The target is a Rieske domain-containing protein from Alcanivoracaceae: MTRGAFLFQRLLRLDQLHDGLKARFRLGRHELLLVCVGTEVFILDARCPHAGADLGRGSLSGYQLRCPGHGQTFDVRAGGRAGQPARYPVVYDGQWLGVEL

The starting binder is a nanobody (VHH) of 124 residues: QVQLVESGGGLVQPGGSLRLSCVASGFTFSIYTNASVGWFRQAPGKEREGLSLIRADGSGRTSYSDSVKGRFTISRDNAKNTVYLQMNSLKPEDTAVYYCVALRLGGGPLLMYWGQGTQVTVSS

Predicted starting complex, target first:
Amino acid sequence: MTRGAFLFQRLLRLDQLHDGLKARFRLGRHELLLVCVGTEVFILDARCPHAGADLGRGSLSGYQLRCPGHGQTFDVRAGGRAGQPARYPVVYDGQWLGVEL
Amino acid sequence: QVQLVESGGGLVQPGGSLRLSCVASGFTFSIYTNASVGWFRQAPGKEREGLSLIRADGSGRTSYSDSVKGRFTISRDNAKNTVYLQMNSLKPEDTAVYYCVALRLGGGPLLMYWGQGTQVTVSS
């Protein structure tokens, strides 16, 4: 049995997605924030990279996600870049949207 | 500028059948590797419900929600850039606006494109 296999983790059904959705999930040690802007869906680390504030408690305006701890905004499209919340590639299988961990 | 145009909706009696069509432009099924096309619906006062997807890549793999599995069949015609939904054994609960939806993975985000919808009404 290899140790490198990723396991699909369901987060929500595709039909639960809507503009403005901001939803937080905990999968083991991973804390995820799902954000829907218009027809685009992003999955990010829920913790602000600076001081670990919960971005799920922040405000979302367009693509701009505001950290409740510092007030700094992050463009969700820039997730995964240095200084930005980590990004999780979005996947789907059947009617479920999720991540591979 | 993806466009998805649904047709084939209408009024049908319980137990009847309808075939919906979705013609795509700006989205060519045979050349995308990370895309799917399928059908969602929304009944009045209810949340949208995903029904079926077919991969737009060479696999052609399909999926169905439990609510329609065995009654609905998705298929495609790549030459016409068209996806179909054959709906059999229709029930009043199937009354909804039916939307063609295209999904594309963009390297990070999921991209969703929606048609304008076609009404299906199942009533005596």

The site spans three stretches of the target: R13 to H18, T39 to F42, and R87 to L97. It combines hydrophobic side chains, such as L14, V41, V90 and Y92, with acidic ones, such as D15 and E40. Numbering is sequential along each chain and follows no antibody scheme.

All structures here, and all gains, losses and ties, are computed rather than measured. Each variant is compared with the parent, meaning the best design so far, and every mutation is in the binder.

How does S36A change predicted binding to the target?

Result: It leaves predicted binding about as is. In CDR1, S36 rests against target Y92 and hydrogen-bonds to it. Alanine lacks the hydroxyl but still touches Y92 and bonds to it through the backbone, while binder L103 gains contact with target L14. The hydroxyl therefore seems dispensable, but with nothing gained overall, the parent keeps serine.

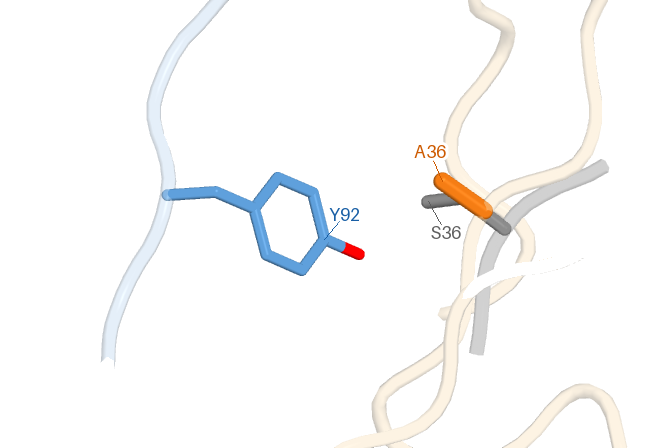
S36A is shown beside target Y92, with the old side chain in gray, the new one in orange and the target in blue. Each close-up shows one of several predicted models, with close polar atoms joined by dashes; the text follows the consensus of the predictions, so the two can differ.

Is predicted binding impaired by L53Q?

Result: Yes, it is predicted to be severely impaired. L53, in CDR2, only grazes target L14, G94 and Q95, yet the glutamine variant cannot be placed reliably on the target. Such light contacts do not explain so large a loss. Leucine may support the nanobody's own binding surface in a way that a polar amide cannot.

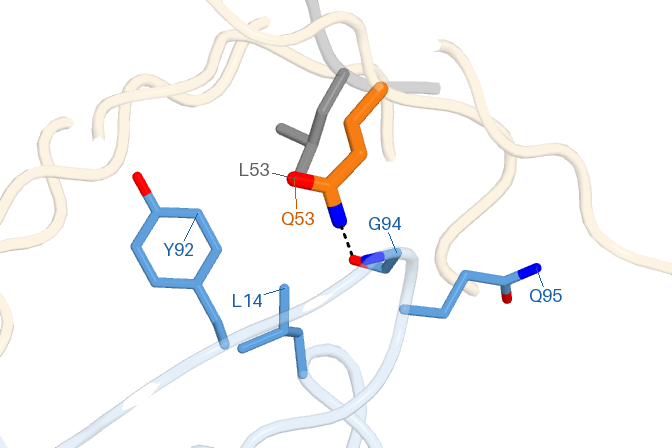
L53Q is shown with target L14, Y92, G94 and Q95.

Is the effect of L110D on computed affinity positive, negative, or null?

Result: The computed effect is strongly negative. L110, in CDR3, forms a backbone-to-backbone hydrogen bond with target V41 and nestles against V41, V90 and Y92. With aspartate, no dependable bound arrangement emerges. A likely reason is the cost of stripping water from a charged group to set it among hydrophobic side chains.

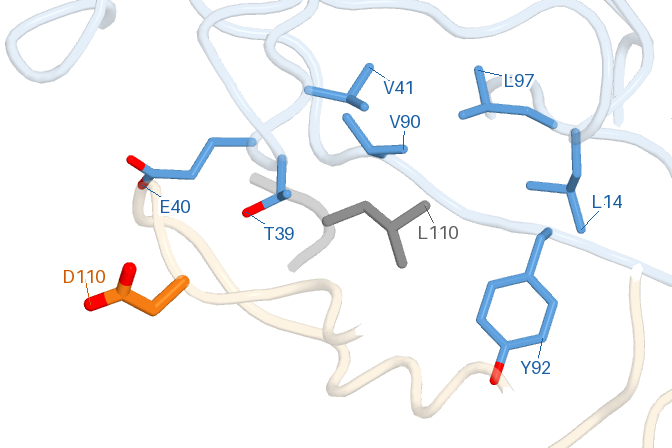
L110D is overlaid on the parent's pose, among target residues including V41, V90 and Y92.

Does modelled binding get worse or better with the L103N variant?

Result: Much worse, according to the prediction. Binder L103, also in CDR3, lies against target Y92, and replacing it leaves the binder's position uncertain. Asparagine is close to leucine in size but polar, so it probably makes a poor partner for the aromatic ring.

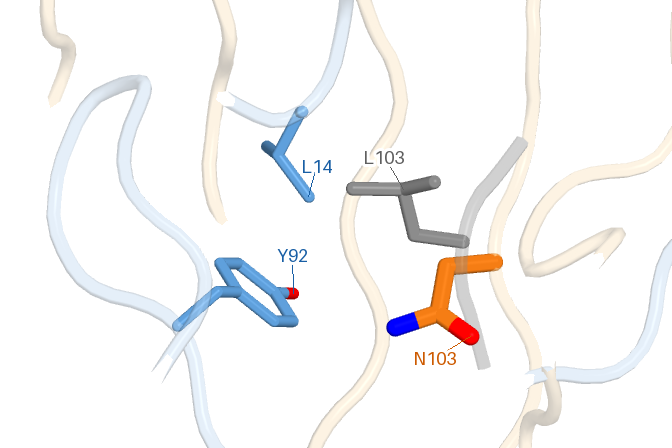
L103N is overlaid on the parent's pose, with target L14 and Y92.

If we introduce M112L, should we expect the binder to improve?

Result: No, expect a steep decline. M112, in CDR3, hydrogen-bonds to target T39 through its backbone, and the leucine variant yields no convincing complex. Leucine has the same backbone groups, so those bonds alone do not explain the outcome. Its branched side chain may fit badly where flexible, unbranched methionine is accommodated.

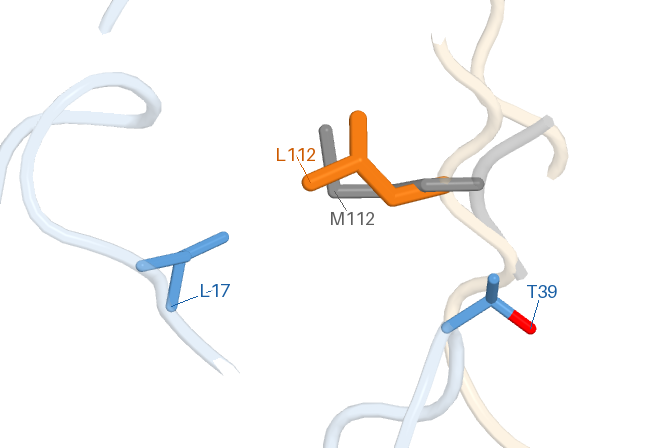
M112L is shown with target L17 and T39.

Is predicted binding diminished in the M112T variant?

Result: Yes, it is predicted to be greatly diminished. The parent's backbone bonds to target T39 again give way to an uncertain placement. Threonine is shorter than methionine, polar, and branched next to the backbone, and any of these traits could contribute.

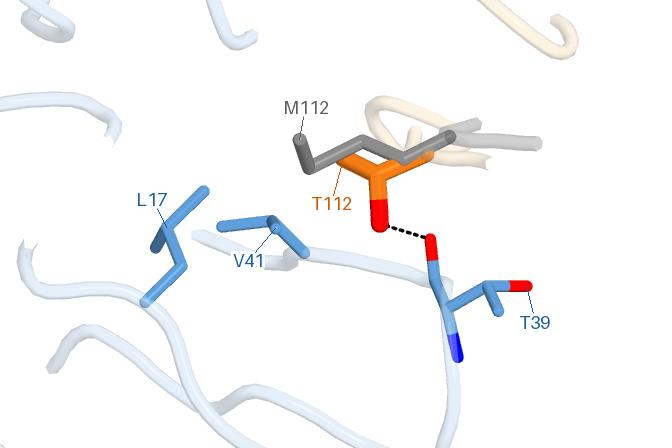
M112T is shown with target L17, T39 and V41.

How does L110G change modelled binding?

Result: It sharply erodes modelled binding. Glycine removes the side chain that meets target V41, V90 and Y92, and no well-defined complex remains. It could in principle still bond to the V41 backbone, so lost hydrophobic contact, perhaps with a looser loop, is the likelier cause.

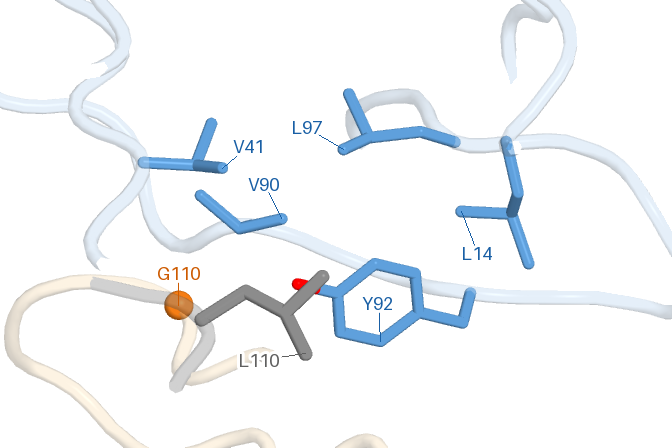
L110G is shown with target L14, V41, V90, Y92 and L97.

Is computed binding impaired by S36R?

Result: Yes, computed binding suffers badly. Serine fits against target Y92, whereas the arginine variant finds no reliable position on the target. Since alanine is tolerated here, the likely problem is arginine's bulk or charge, and not the missing hydroxyl.

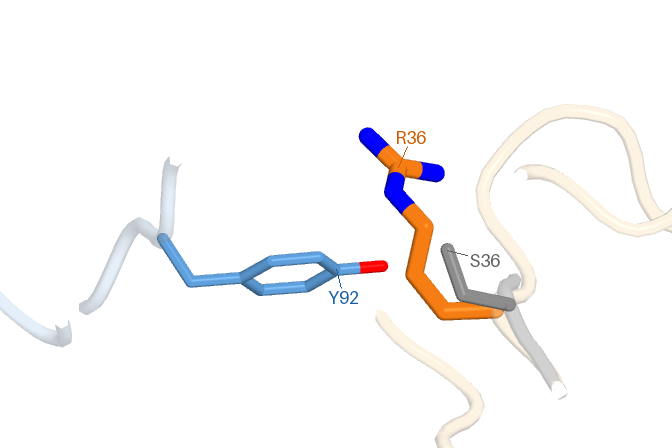
S36R is overlaid on the parent's pose, beside target Y92.

Is the effect of L110I on predicted affinity positive, negative, or null?

Result: The predicted effect is negative, and large. Isoleucine matches leucine in size and hydrophobicity, yet the fit against target V41, V90 and Y92 is no longer reliably reproduced. Together with the aspartate and glycine variants, this suggests that the position needs leucine's particular shape as well as its nonpolar character.

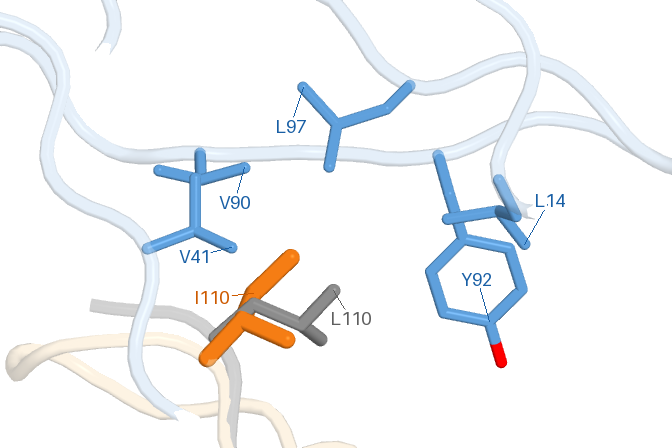
L110I is shown with target L14, V41, V90, Y92 and L97.

Does modelled binding get worse or better with M112V?

Result: Worse, the prediction says. Valine keeps the backbone-to-backbone bond with target T39 but loses methionine's other backbone bond to that residue. In the framework, binder G50 loses its bond to target D15, and binder S63 its contact with target G94. Binder L103, P109 and Y113 gain contacts with target L14, E40 and T39, respectively, which suggests that the binder settles differently without making up the loss.

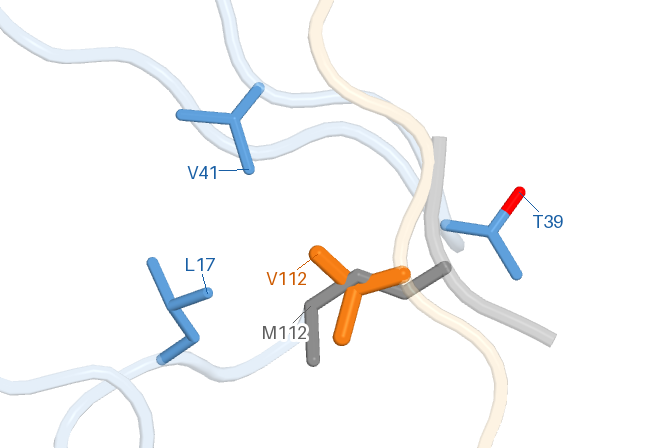
M112V is shown with target L17, T39 and V41.

If we introduce T28N, should we expect the binder to improve?

Result: Yes, improvement is expected, and T28N joins the parent. Neither threonine nor asparagine at this CDR1 position makes lasting contact with the target, so the contacts do not explain the gain. An indirect effect on the loop's shape is possible.

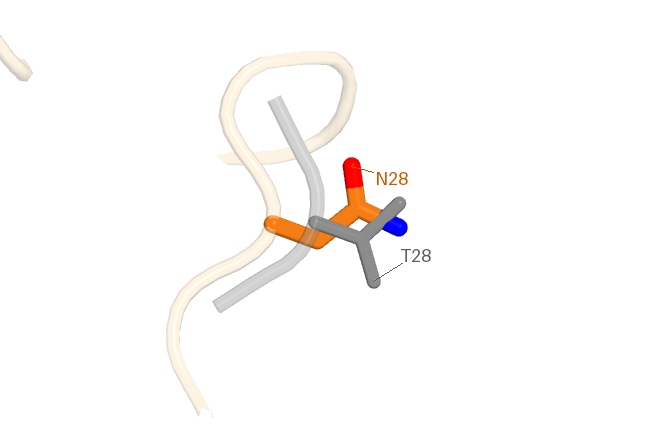
T28N is shown with no target residue near enough to be drawn.

With T28N in place, is predicted binding diminished in the M112V variant?

Result: Yes, predicted binding is diminished. The backbone bond to target T39 survives, but binder R48 loses its hydrogen bond to the backbone of target L17. Also lost are a salt bridge from binder R61 to target D93 and a hydrogen bond from binder S63 to target Q95. In both parents, valine appears to disturb contacts well beyond its own position.

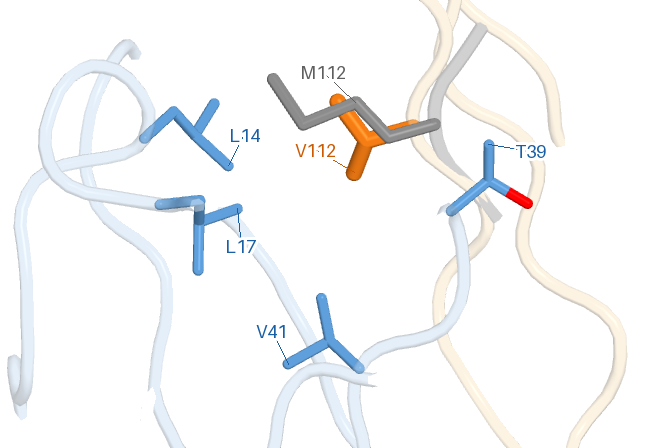
M112V is shown with target L14, L17, T39 and V41.

Briefly, how does P109M change computed binding?

Result: It leaves computed binding essentially unchanged. P109, in CDR3, touches target F42. Methionine keeps that contact and also reaches target E40, while the backbone of binder G107 gains a hydrogen bond to target R87. These extra contacts bring no clear benefit, and the mutation is not carried forward.

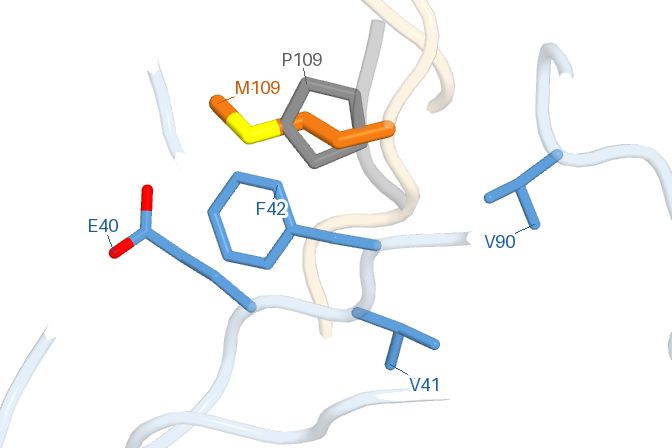
P109M is shown with target E40, V41, F42 and V90.

Is predicted binding impaired by P109K?

Result: Not at all; it is predicted to be greatly enhanced, and the parent becomes T28N+P109K. Like methionine, lysine lies against target E40 and F42, and the bond from binder G107 to target R87 appears. Its positive tip also forms a salt bridge with E40. Because methionine gains the other contacts without improving the design, this charge pairing is the likeliest source of the benefit.

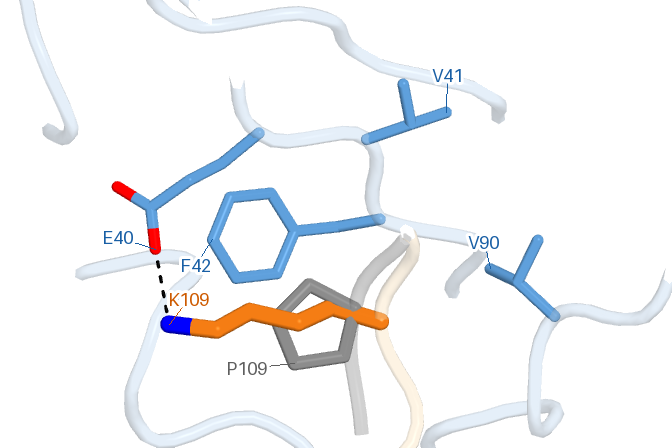
P109K is shown with target E40, V41, F42 and V90.

Is the effect of L111T on modelled affinity positive, negative, or null?

Result: The modelled effect is positive, and L111T is carried forward. L111, in CDR3, leans on target E40, whereas threonine only brushes T39 and E40. Next door, binder M112 gains a backbone hydrogen bond to target T39. A smaller, polar residue may suit this polar spot better and let the neighboring backbone settle into place.

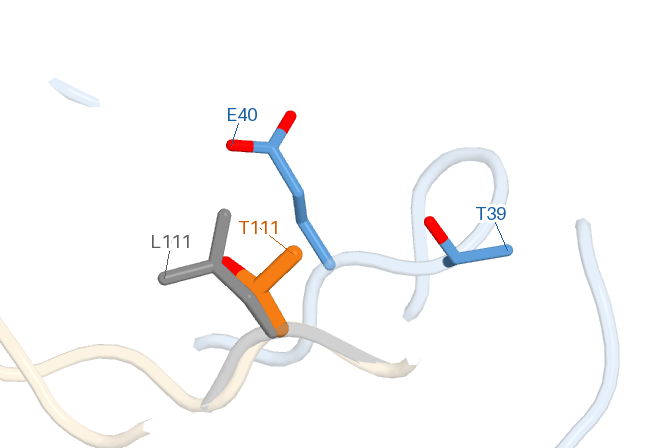
L111T is shown with target T39 and E40.

In this parent, is predicted binding diminished by M112T?

Result: Yes, predicted binding falls steeply, so methionine stays. Here M112 rests against target L17 as well as bonding to T39. Threonine keeps the backbone pairing and offers its hydroxyl to the T39 backbone, but loses the other backbone bond and the L17 contact. Binder L105 also loses contact with target V91. Hydrogen bonding apparently cannot replace methionine's long, flexible side chain.

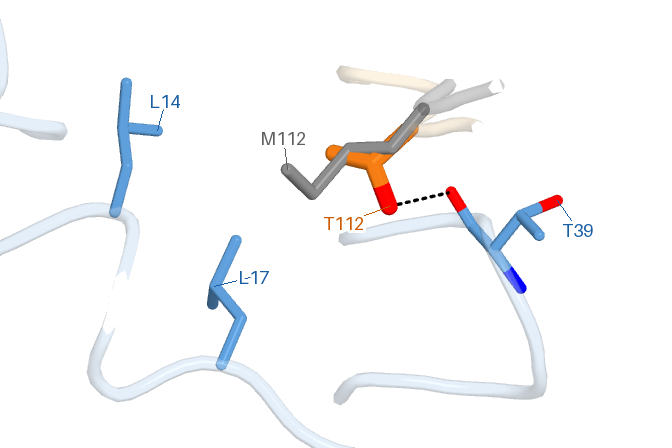
M112T is shown with target L14, L17 and T39.

The best design overall is T28N+P109K+L111T, which has a confidently modelled interface and is predicted to bind far better than the start: QVQLVESGGGLVQPGGSLRLSCVASGFNFSIYTNASVGWFRQAPGKEREGLSLIRADGSGRTSYSDSVKGRFTISRDNAKNTVYLQMNSLKPEDTAVYYCVALRLGGGKLTMYWGQGTQVTVSS

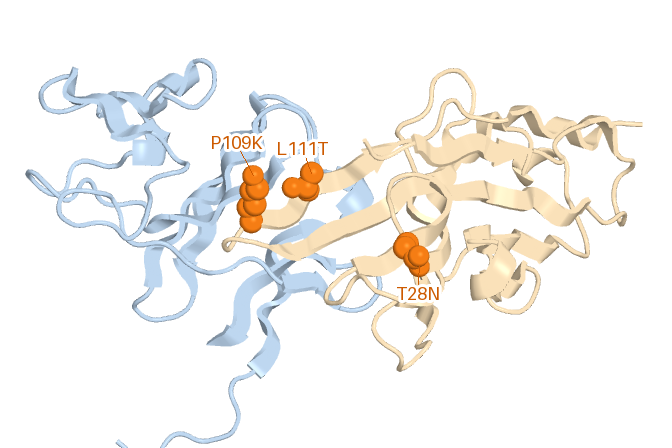
The whole final complex is shown with the target in pale blue, the binder in pale orange and the side chains changed by T28N+P109K+L111T as orange spheres.

Against this target, the predictions favor a binder whose CDR3 carries most of the interface. Binder G108, L110 and M112 pair backbone to backbone with target V90, V41 and T39, respectively, while binder L103, L105 and L110 gather around target Y92 and its hydrophobic neighbors. The framework adds contacts from binder F40 and G50 around target L14 and D15, and from binder S63 to target G94 and Q95.

The favored binder side chains are leucine at 53, 103 and 110, unbranched methionine at 112, and a small residue, serine or alanine, at 36. Near target E40, the predictions prefer lysine at binder position 109 for its salt bridge, and threonine over leucine at 111. Asparagine at 28 also helps, for reasons the contacts do not show.

The predictions argue against polar or charged replacements for the binder's leucines at 53, 103 and 110, removal of the side chain at 110, a bulky charged residue at 36, and branched residues at 112. Even the conservative L110I and M112L fare very poorly, so shape appears to matter at those positions as well as hydrophobicity.